Client: The target is an SRPBCC family protein from Streptosporangiales: MFMFMPRSLFRLAVGAAAGYLLAVRPWHLRWGADDREVHADMPGDDLVAQPQYQATRAITVEAPPAAVWAWLVQLGGGYQPDSPPRPATSGHEEPPAQEPQDLKVGDTMRGGPGFVVEQIEPPQTLVMAVRGEDATTTCSVSLRGTEDGRTRMIFRVRIRAQPGVRGTTYLAMQDVGDFLTVRRQMLTIKERAESAR

The starting binder is this nanobody: QVQLQESGGGLVQPGGSLRLSCAASGFTFSRYFMSWVRQAPGEGREWVSTITSKGGSTYYADSVEGRFTIARDNVKNTLYLLMDSLKSDDTAVYYCARMDMNSDDGTFSYWGQGTQVTVSS

Here is the predicted structure of the unmutated complex.
Amino acid sequence: MFMFMPRSLFRLAVGAAAGYLLAVRPWHLRWGADDREVHADMPGDDLVAQPQYQATRAITVEAPPAAVWAWLVQLGGGYQPDSPPRPATSGHEEPPAQEPQDLKVGDTMRGGPGFVVEQIEPPQTLVMAVRGEDATTTCSVSLRGTEDGRTRMIFRVRIRAQPGVRGTTYLAMQDVGDFLTVRRQMLTIKERAESAR
Amino acid sequence: QVQLQESGGGLVQPGGSLRLSCAASGFTFSRYFMSWVRQAPGEGREWVSTITSKGGSTYYADSVEGRFTIARDNVKNTLYLLMDSLKSDDTAVYYCARMDMNSDDGTFSYWGQGTQVTVSS
């Protein structure tokens, strides 16, 4: 960064930070979720008992839970045969041989920071965790059937970061970036599950 | 080119049984989840059942669970739907569909031509 900041640029930076903390962050942490969903206990919550970051997000999918589930587990399954091969940016990575069948406890999810399946109860519950040097993160997905045959799909992310600069930096990065990733995944599952209609 | 060809439909009495087949070619069948979807006259499409790539898990709509069985043969590249205890509400065109997470169009990417199932007294 520069050795100094003009006063007007500093005021814009402070204003942007305040706008994020007061308006954007409260909204994205519960995007689409109602008060009952935000406050409900969910499977996997105890894996991170004292989270420094929690987001609960939900959407309605116009498909029954079992249909939504079939698409959800494919997001975790990795290789998708009709995709162009991903370029090997480090030179020696091959696309993983896809095992897109049954996810089970202990499986590592493809395409992310190494989430491991901690709990899976088709077609309702998937709980994943990654335990890294900087933080422990859980992502839980709950599918709840509605009376009219649709699905509330609820994603909960909980993070406990290690003390210190590395953990704080990790939390700040997740606070900014987590929503865009999760929202895209949720909307993709919704779009796919509704395409059979 | 991907091809899906359904067969085995027909006219059946209530309580009867049918076995639908779907022959797949033009892709690596064993790497895809496969689904059956049906469309009754004048109605939208309804998801019926899905089977995982290796057949380890099966999923069913509530309206058919306990009566229908999805199966696959990855050697013959064939998907099946065994339908028992058929009801008039099961009358529809049945489609075999490949599930594809990478499609940008947001739909099942490939469908068969469909096979008609008619359940009438």
């Amino acid at each position: 960064m520069f050795m100094f900041m003009p006063r007007s640029l500093f005021r814009l930076a402070v204003g942007a930070a305040a706008g994020y903390l007061l308006a954007v962050r409260p909204w994205h942490l519960r995007w689409g979720a109602d008060d009952r969903e935000v406050h409900a206990d969910m499977p996997g919550d105890d894996l991170v008992a004292q989270p420094q970051y929690q987001a609960t997000r939900a959407i309605t999918v116009e498909a029954p839970p079992a249909a939504v589930w079939a698409w959800l587990v494919q997001l975790g399954g990795g290789y998708q045969p009709d995709s162009p091969p991903r370029p090997a940016t480090s030179g020696h990575e091959e696309p993983p041989a896809q095992e897109p069948q049954d996810l089970k406890v202990g499986d590592t999810m493809r395409g992310g920071p190494g989430f491991v399946v901690e709990q899976i109860e088709p077609p309702q519950t998937l709980v994943m965790a990654v335990r890294g040097e900087d933080a422990t993160t859980t992502c839980s997905v709950s599918l709840r059937g509605t009376e009219d045959g649709r699905t509330r799909m609820i994603f909960r992310v909980r993070i406990r970061a290690q003390p210190g600069v590395r953990g704080t930096t990790y939390l700040a990065m997740q606070d900014v970036g987590d929503f865009l990733t999760v929202r895209r995944q949720m909307l993709t599952i919704k779009e796919r599950a509704e395409s059979a209609r | 080119q991907v091809q899906l060809q359904e067969s085995g439909g027909g006219l059946v009495q209530p309580g009867g049984s049918l076995r639908l087949s779907c022959a797949a070619s033009g892709f690596t069948f064993s790497r895809y989840f496969m689904s059956w979807v049906r469309q009754a006259p004048g109605e939208g499409r309804e998801w019926v059942s899905t089977i995982t790539s290796k057949g380890g898990s099966t999923y069913y709509a509530d309206s058919v669970e306990g009566r229908f069985t999805i199966a696959r043969d990855n050697v013959k590249n064939t998907l099946y739907l065994l339908m028992d205890s058929l009801k008039s509400d099961d009358t529809a065109v049945y489609y075999c569909a490949r599930m594809d997470m990478n499609s940008d169009d947001g739909t099942f990417s490939y469908w068969g031509q469909g096979t008609q199932v008619t359940v009438s007294s």

Consultant: All structures and binding outcomes here are computed predictions, not laboratory measurements.

Client: Numbering sequentially along each chain, what does Met101→Tyr in the binder's CDR3 do?

Consultant: The modelled interaction gets weaker. Met101 lies against the target's Trp71, Gln74 and Leu75 and makes a backbone hydrogen bond to Arg192. With tyrosine, the binder cannot be placed reliably, perhaps because a rigid ring fits poorly there. The start remains the current lead.

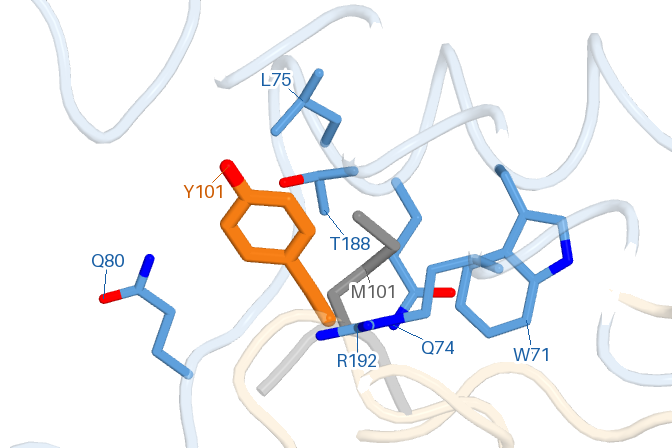
Met101→Tyr near target Trp71, Gln74, Leu75 and Arg192, with the old side chain gray, the new one orange and target residues blue. Each close-up shows one of several predicted models, with close polar atoms joined by dashes; a bond that most other predictions lack is treated as absent in the text.

Client: What about Arg98→Trp, also in CDR3?

Consultant: It comes out far behind in the prediction, with no dependable binding arrangement. Arg98 has no steady target contact in the current lead, so its contacts don't explain the drop.

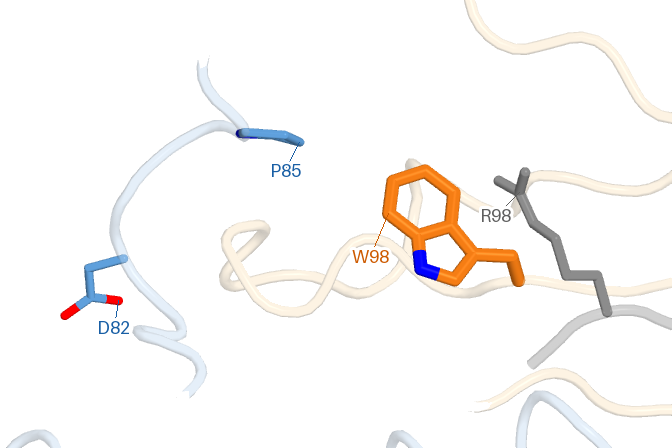
Arg98→Trp with target Asp82 and Pro85.

Client: And Phe108→Tyr, further along that loop?

Consultant: The modelled interface improves, making this the current lead. Phenylalanine touches the target's Trp71, Ser195 and Ala196. Tyrosine sits against Glu191, Arg192 and Ser195 and hydrogen bonds to Glu191, suggesting that a hydroxyl suits this polar stretch of helix.

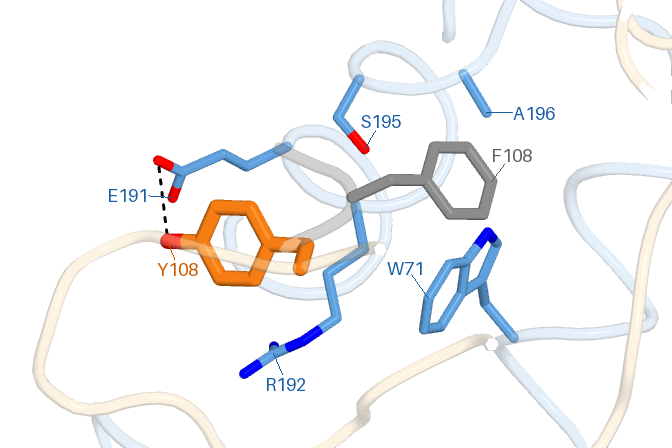
Phe108→Tyr among target Trp71, Glu191, Arg192, Ser195 and Ala196.

Client: How does Tyr108→Arg compare?

Consultant: It is expected to hurt badly. Tyrosine's contacts with the target's Glu191, Arg192 and Ser195 give way to an uncertain placement. Arginine lacks the ring, and nearby Arg192 may repel it.

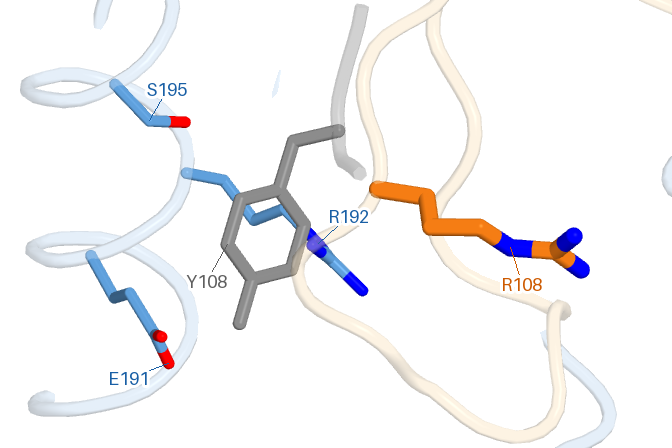
Tyr108→Arg beside target Glu191, Arg192 and Ser195.

Client: And Tyr108→Trp?

Consultant: The modelled interaction gets much weaker. Tryptophan reaches the target's Trp71 and Ala196 but loses the hydrogen bond to Glu191. The site seems to prefer a single aromatic ring, and Tyr108 stays.

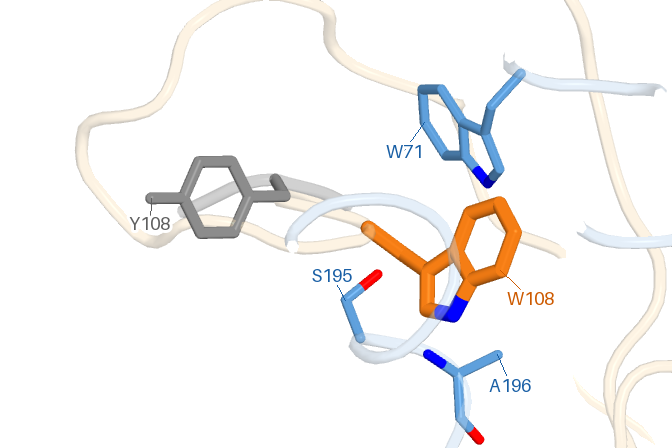
Tyr108→Trp near target Trp71, Ser195 and Ala196, with the old binder laid onto the new pose.

Client: What happens with Tyr32→Arg in CDR1?

Consultant: The modelled interface deteriorates sharply. Tyr32 rests against the target's Gln98, whereas arginine finds no lasting partner, and the binder's Met99 loses touch with target Ala70. The ring may help seat the neighbouring loops.

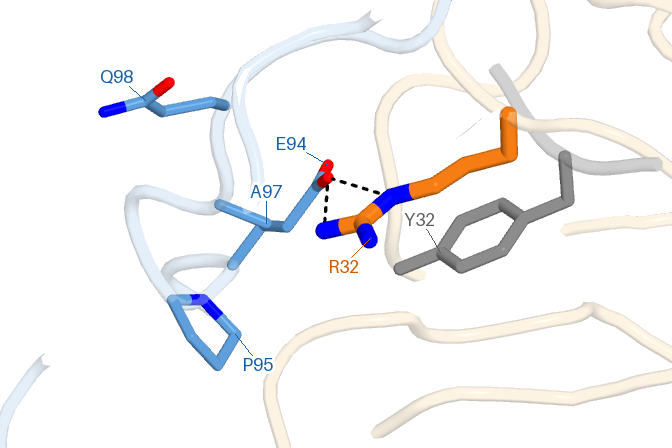
Tyr32→Arg with target Glu94, Pro95, Ala97 and Gln98.

Client: How does Ser53→Tyr in CDR2 fare?

Consultant: It comes out ahead in the prediction and becomes the current lead. Serine only grazes the target's Pro100 and Gln101, while tyrosine settles against both, plausibly because aromatic rings pair well with proline. The binder's Ser30 also gains a hydrogen bond to target Glu99, and its Arg31 and Tyr32 reach Pro100 and Gln80 respectively.

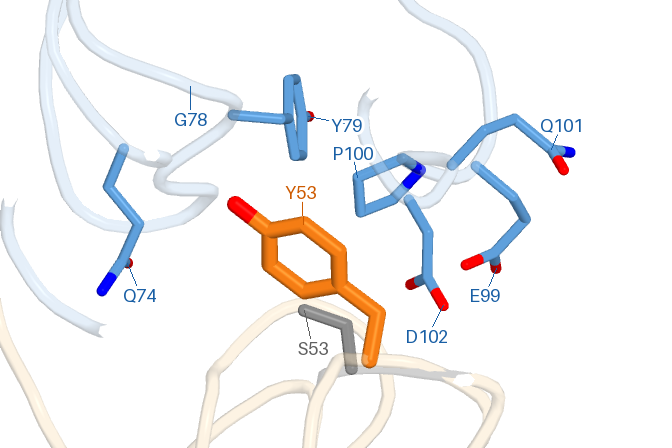
Ser53→Tyr beside target Glu99, Pro100, Gln101 and Asp102.

Client: Back in CDR3, what does Met101→Pro do?

Consultant: The prediction is about level, so methionine stays. Proline keeps the target's Gln74 and Leu75 but gives up Trp71 and Arg192, including the backbone hydrogen bond. The contacts don't explain why that costs so little.

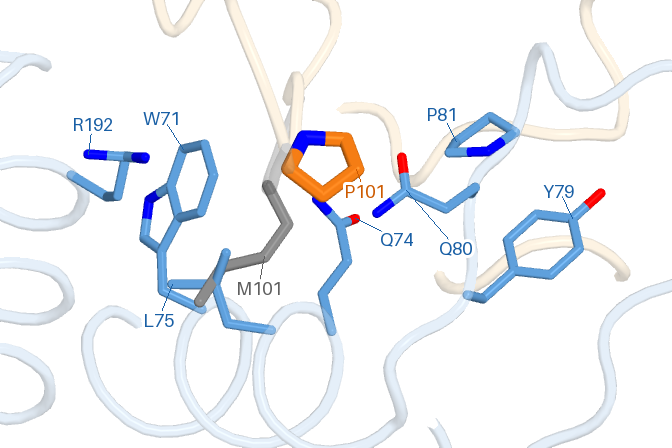
Met101→Pro among target Trp71, Gln74, Leu75 and Arg192.

Client: And the substitution Phe33→Ser in CDR1?

Consultant: The modelled interaction gets far weaker. Phe33 covers Ala70, Val73 and Gln74 on a target helix, and with serine the binder has no reliable position. A small polar group probably cannot replace that hydrophobic cover.

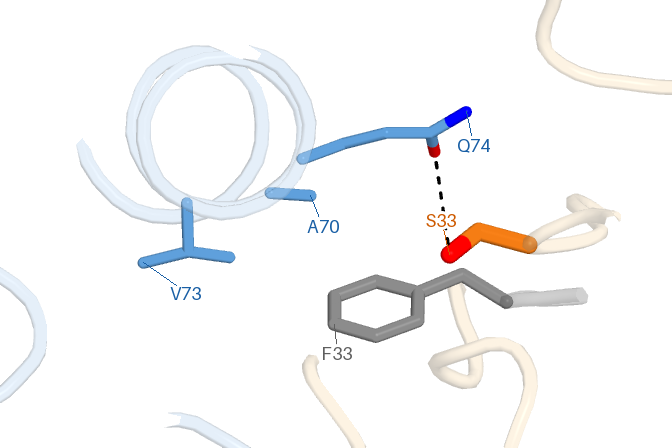
Phe33→Ser with target Ala70, Val73 and Gln74.

Client: What about Thr50→Arg in CDR2?

Consultant: It falls far behind in the prediction. Thr50 meets the target's Ala70, while the arginine variant has no convincing fit. A long, charged side chain likely lacks room against that helix.

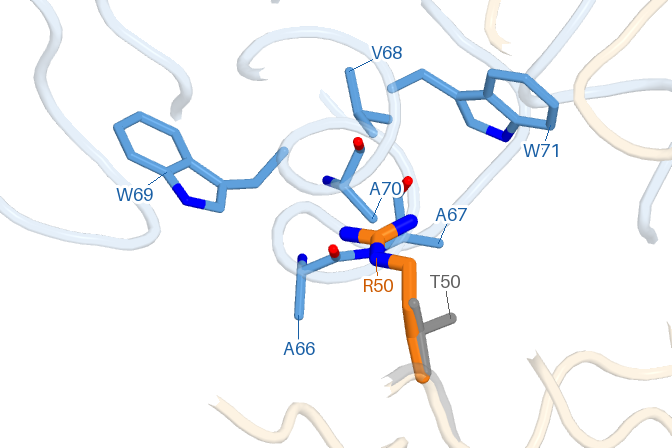
Thr50→Arg near target Ala66, Trp69 and Ala70, with the variant laid onto the earlier design's pose.

Client: And Thr50→His?

Consultant: This too is expected to hurt greatly. Threonine's contact with target Ala70 again gives way to an uncertain placement. Histidine is usually neutral, so bulk is the likelier problem in both rounds.

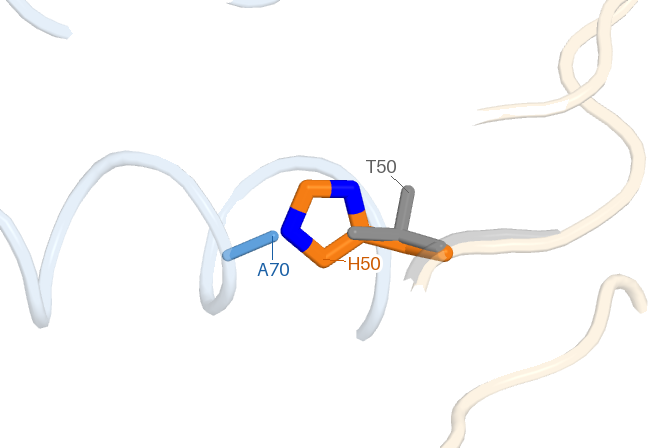
Thr50→His beside target Ala70, with the variant laid onto the earlier design's pose.

Client: What comes of Arg31→Ala in CDR1?

Consultant: Predicted binding is essentially unchanged, and the current lead stands. Arginine touches the target's Pro81 and Pro100; alanine touches Tyr79 and Pro81. Target Glu99 loses its hydrogen bond from the binder's Ser30 but gains a salt bridge with Lys54, among other shifts that may balance out.

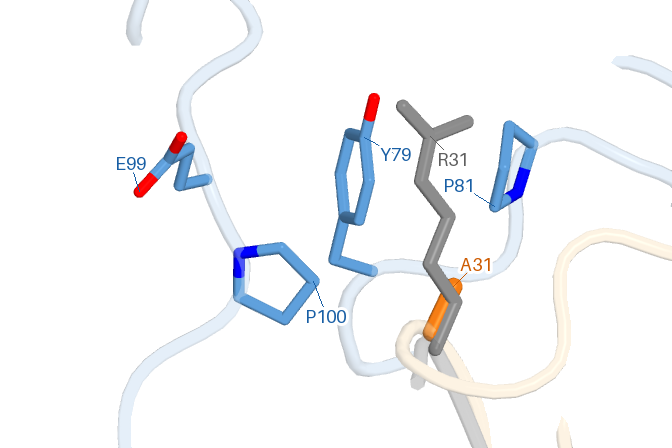
Arg31→Ala with target Tyr79, Pro81, Glu99 and Pro100.

Client: And next door, Ser30→Leu?

Consultant: The modelled interface deteriorates. Leucine contacts the target's Pro100 but cannot make serine's hydrogen bond to Glu99. The binder's Lys54 pairs with Glu99 instead, as in the previous round, so the lost bond alone may not explain the decline.

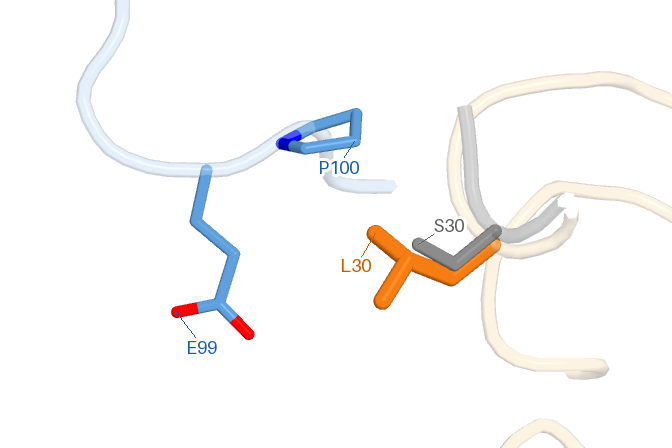
Ser30→Leu beside target Glu99 and Pro100.

Client: How about Arg31→Met?

Consultant: It roughly ties in the prediction and is not kept. Methionine retains the target's Pro100 and trades Pro81 for Pro96, while the binder's Lys54 again pairs with target Glu99. Position 31 apparently needs no charge.

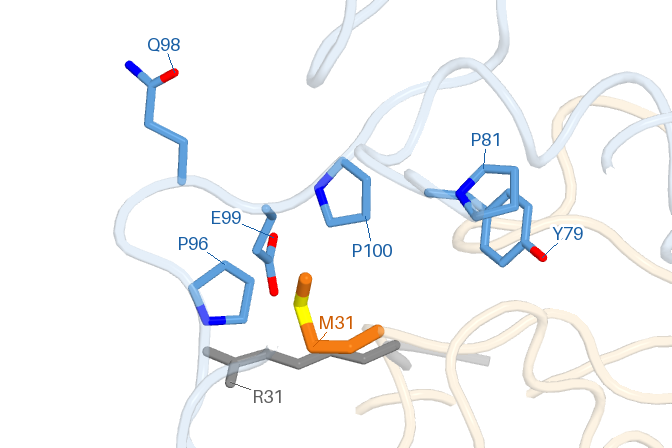
Arg31→Met among target Pro81, Pro96, Glu99 and Pro100.

Client: What does Thr107→Gly do in CDR3?

Consultant: The modelled interaction gets stronger, and this is now the current lead. Threonine has no steady contact, and glycine only brushes the target's Trp71, Arg192 and Ser195. Its flexibility may let the loop settle better: the binder's Ser103 gains a backbone hydrogen bond to Arg192, and Tyr108 shifts from Arg192 to Trp71.

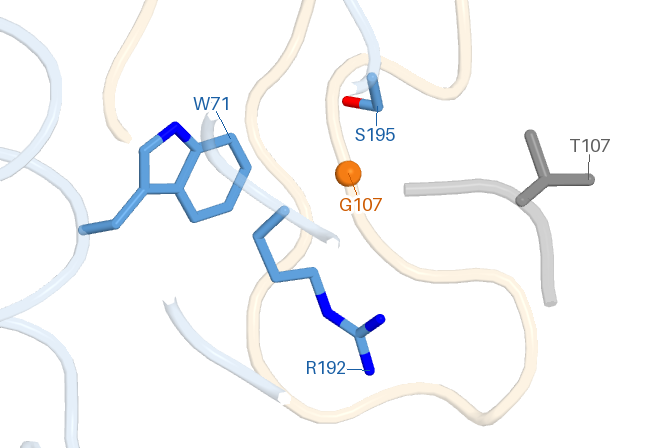
Thr107→Gly near target Trp71, Arg192 and Ser195, with the old binder laid onto the new pose.

Client: And Met99→Tyr in the same loop?

Consultant: The modelled interface deteriorates severely. Met99 nestles against the target's Ala70 and Trp71, and tyrosine leaves the binder without a trustworthy placement. Its ring is probably too broad for the space.

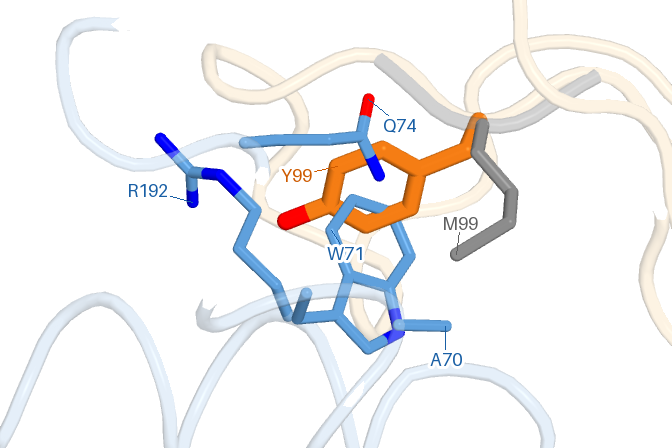
Met99→Tyr near target Ala70, Trp71, Gln74 and Arg192, with the variant laid onto the earlier design's pose.

Client: What about Met99→Leu?

Consultant: It comes out behind in the prediction. Leucine keeps the target's Trp71 but misses Ala70, and the binder's Arg45 and Trp111 lose contact with target Ala196. Methionine's slender, unbranched chain seems to fit better than a branch or a ring.

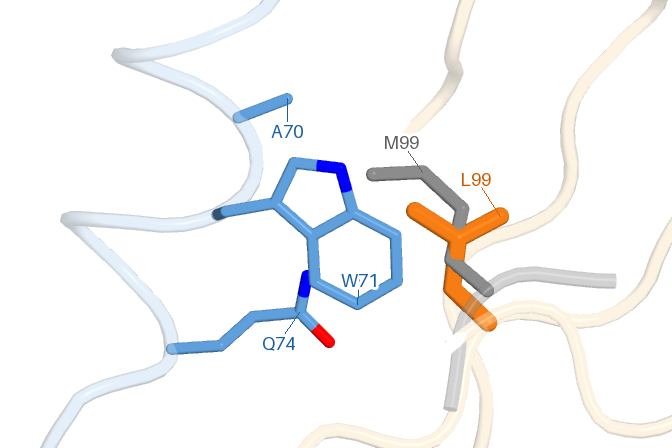
Met99→Leu with target Ala70, Trp71 and Gln74.

Client: Which design is best overall?

Consultant: The one carrying Ser53→Tyr, Thr107→Gly and Phe108→Tyr, which is far ahead of the start in the prediction: QVQLQESGGGLVQPGGSLRLSCAASGFTFSRYFMSWVRQAPGEGREWVSTITYKGGSTYYADSVEGRFTIARDNVKNTLYLLMDSLKSDDTAVYYCARMDMNSDDGGYSYWGQGTQVTVSS

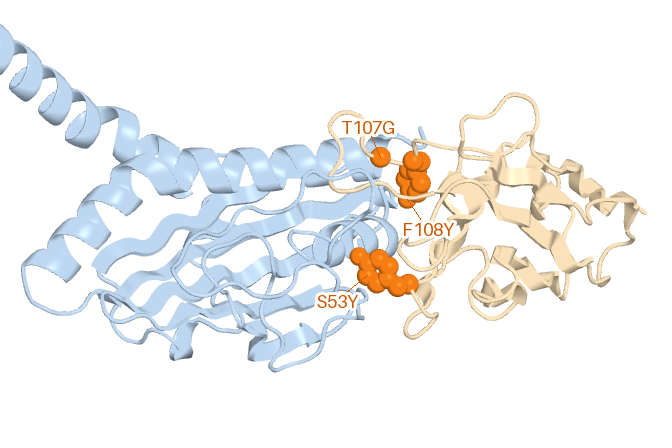
The whole final complex, with the target pale blue, the binder pale orange and the changed residues Tyr53, Gly107 and Tyr108 as orange spheres.

Client: So what does this target want from a binder?

Consultant: The predictions favor close, largely hydrophobic cover of the target helix around Ala70, Trp71 and Gln74. On the binder, that means an aromatic Phe33, a compact Thr50 and a flexible Met99, supported by Met101, where proline is also tolerated. The binder's Trp47 and Tyr59 touch this helix too, though no round tests them.

Around that core, they favor Tyr53 against the target's Pro100 and Gln101, and Tyr108 with a glycine before it. In the final model, Tyr108 hydrogen bonds to target Trp71 and, through the backbone, to Ser195, so its earlier bond to Glu191 seems dispensable. They also favor keeping the binder's Ser30, Tyr32 and Arg98; the last two end up making a hydrogen bond and a salt bridge, respectively, with target Asp82.

Binder position 31 accepts varied side chains. The predictions disfavor bulk at 50, serine at 33, tyrosine at 99 or 101, leucine at 30 or 99, and arginine or tryptophan at 108.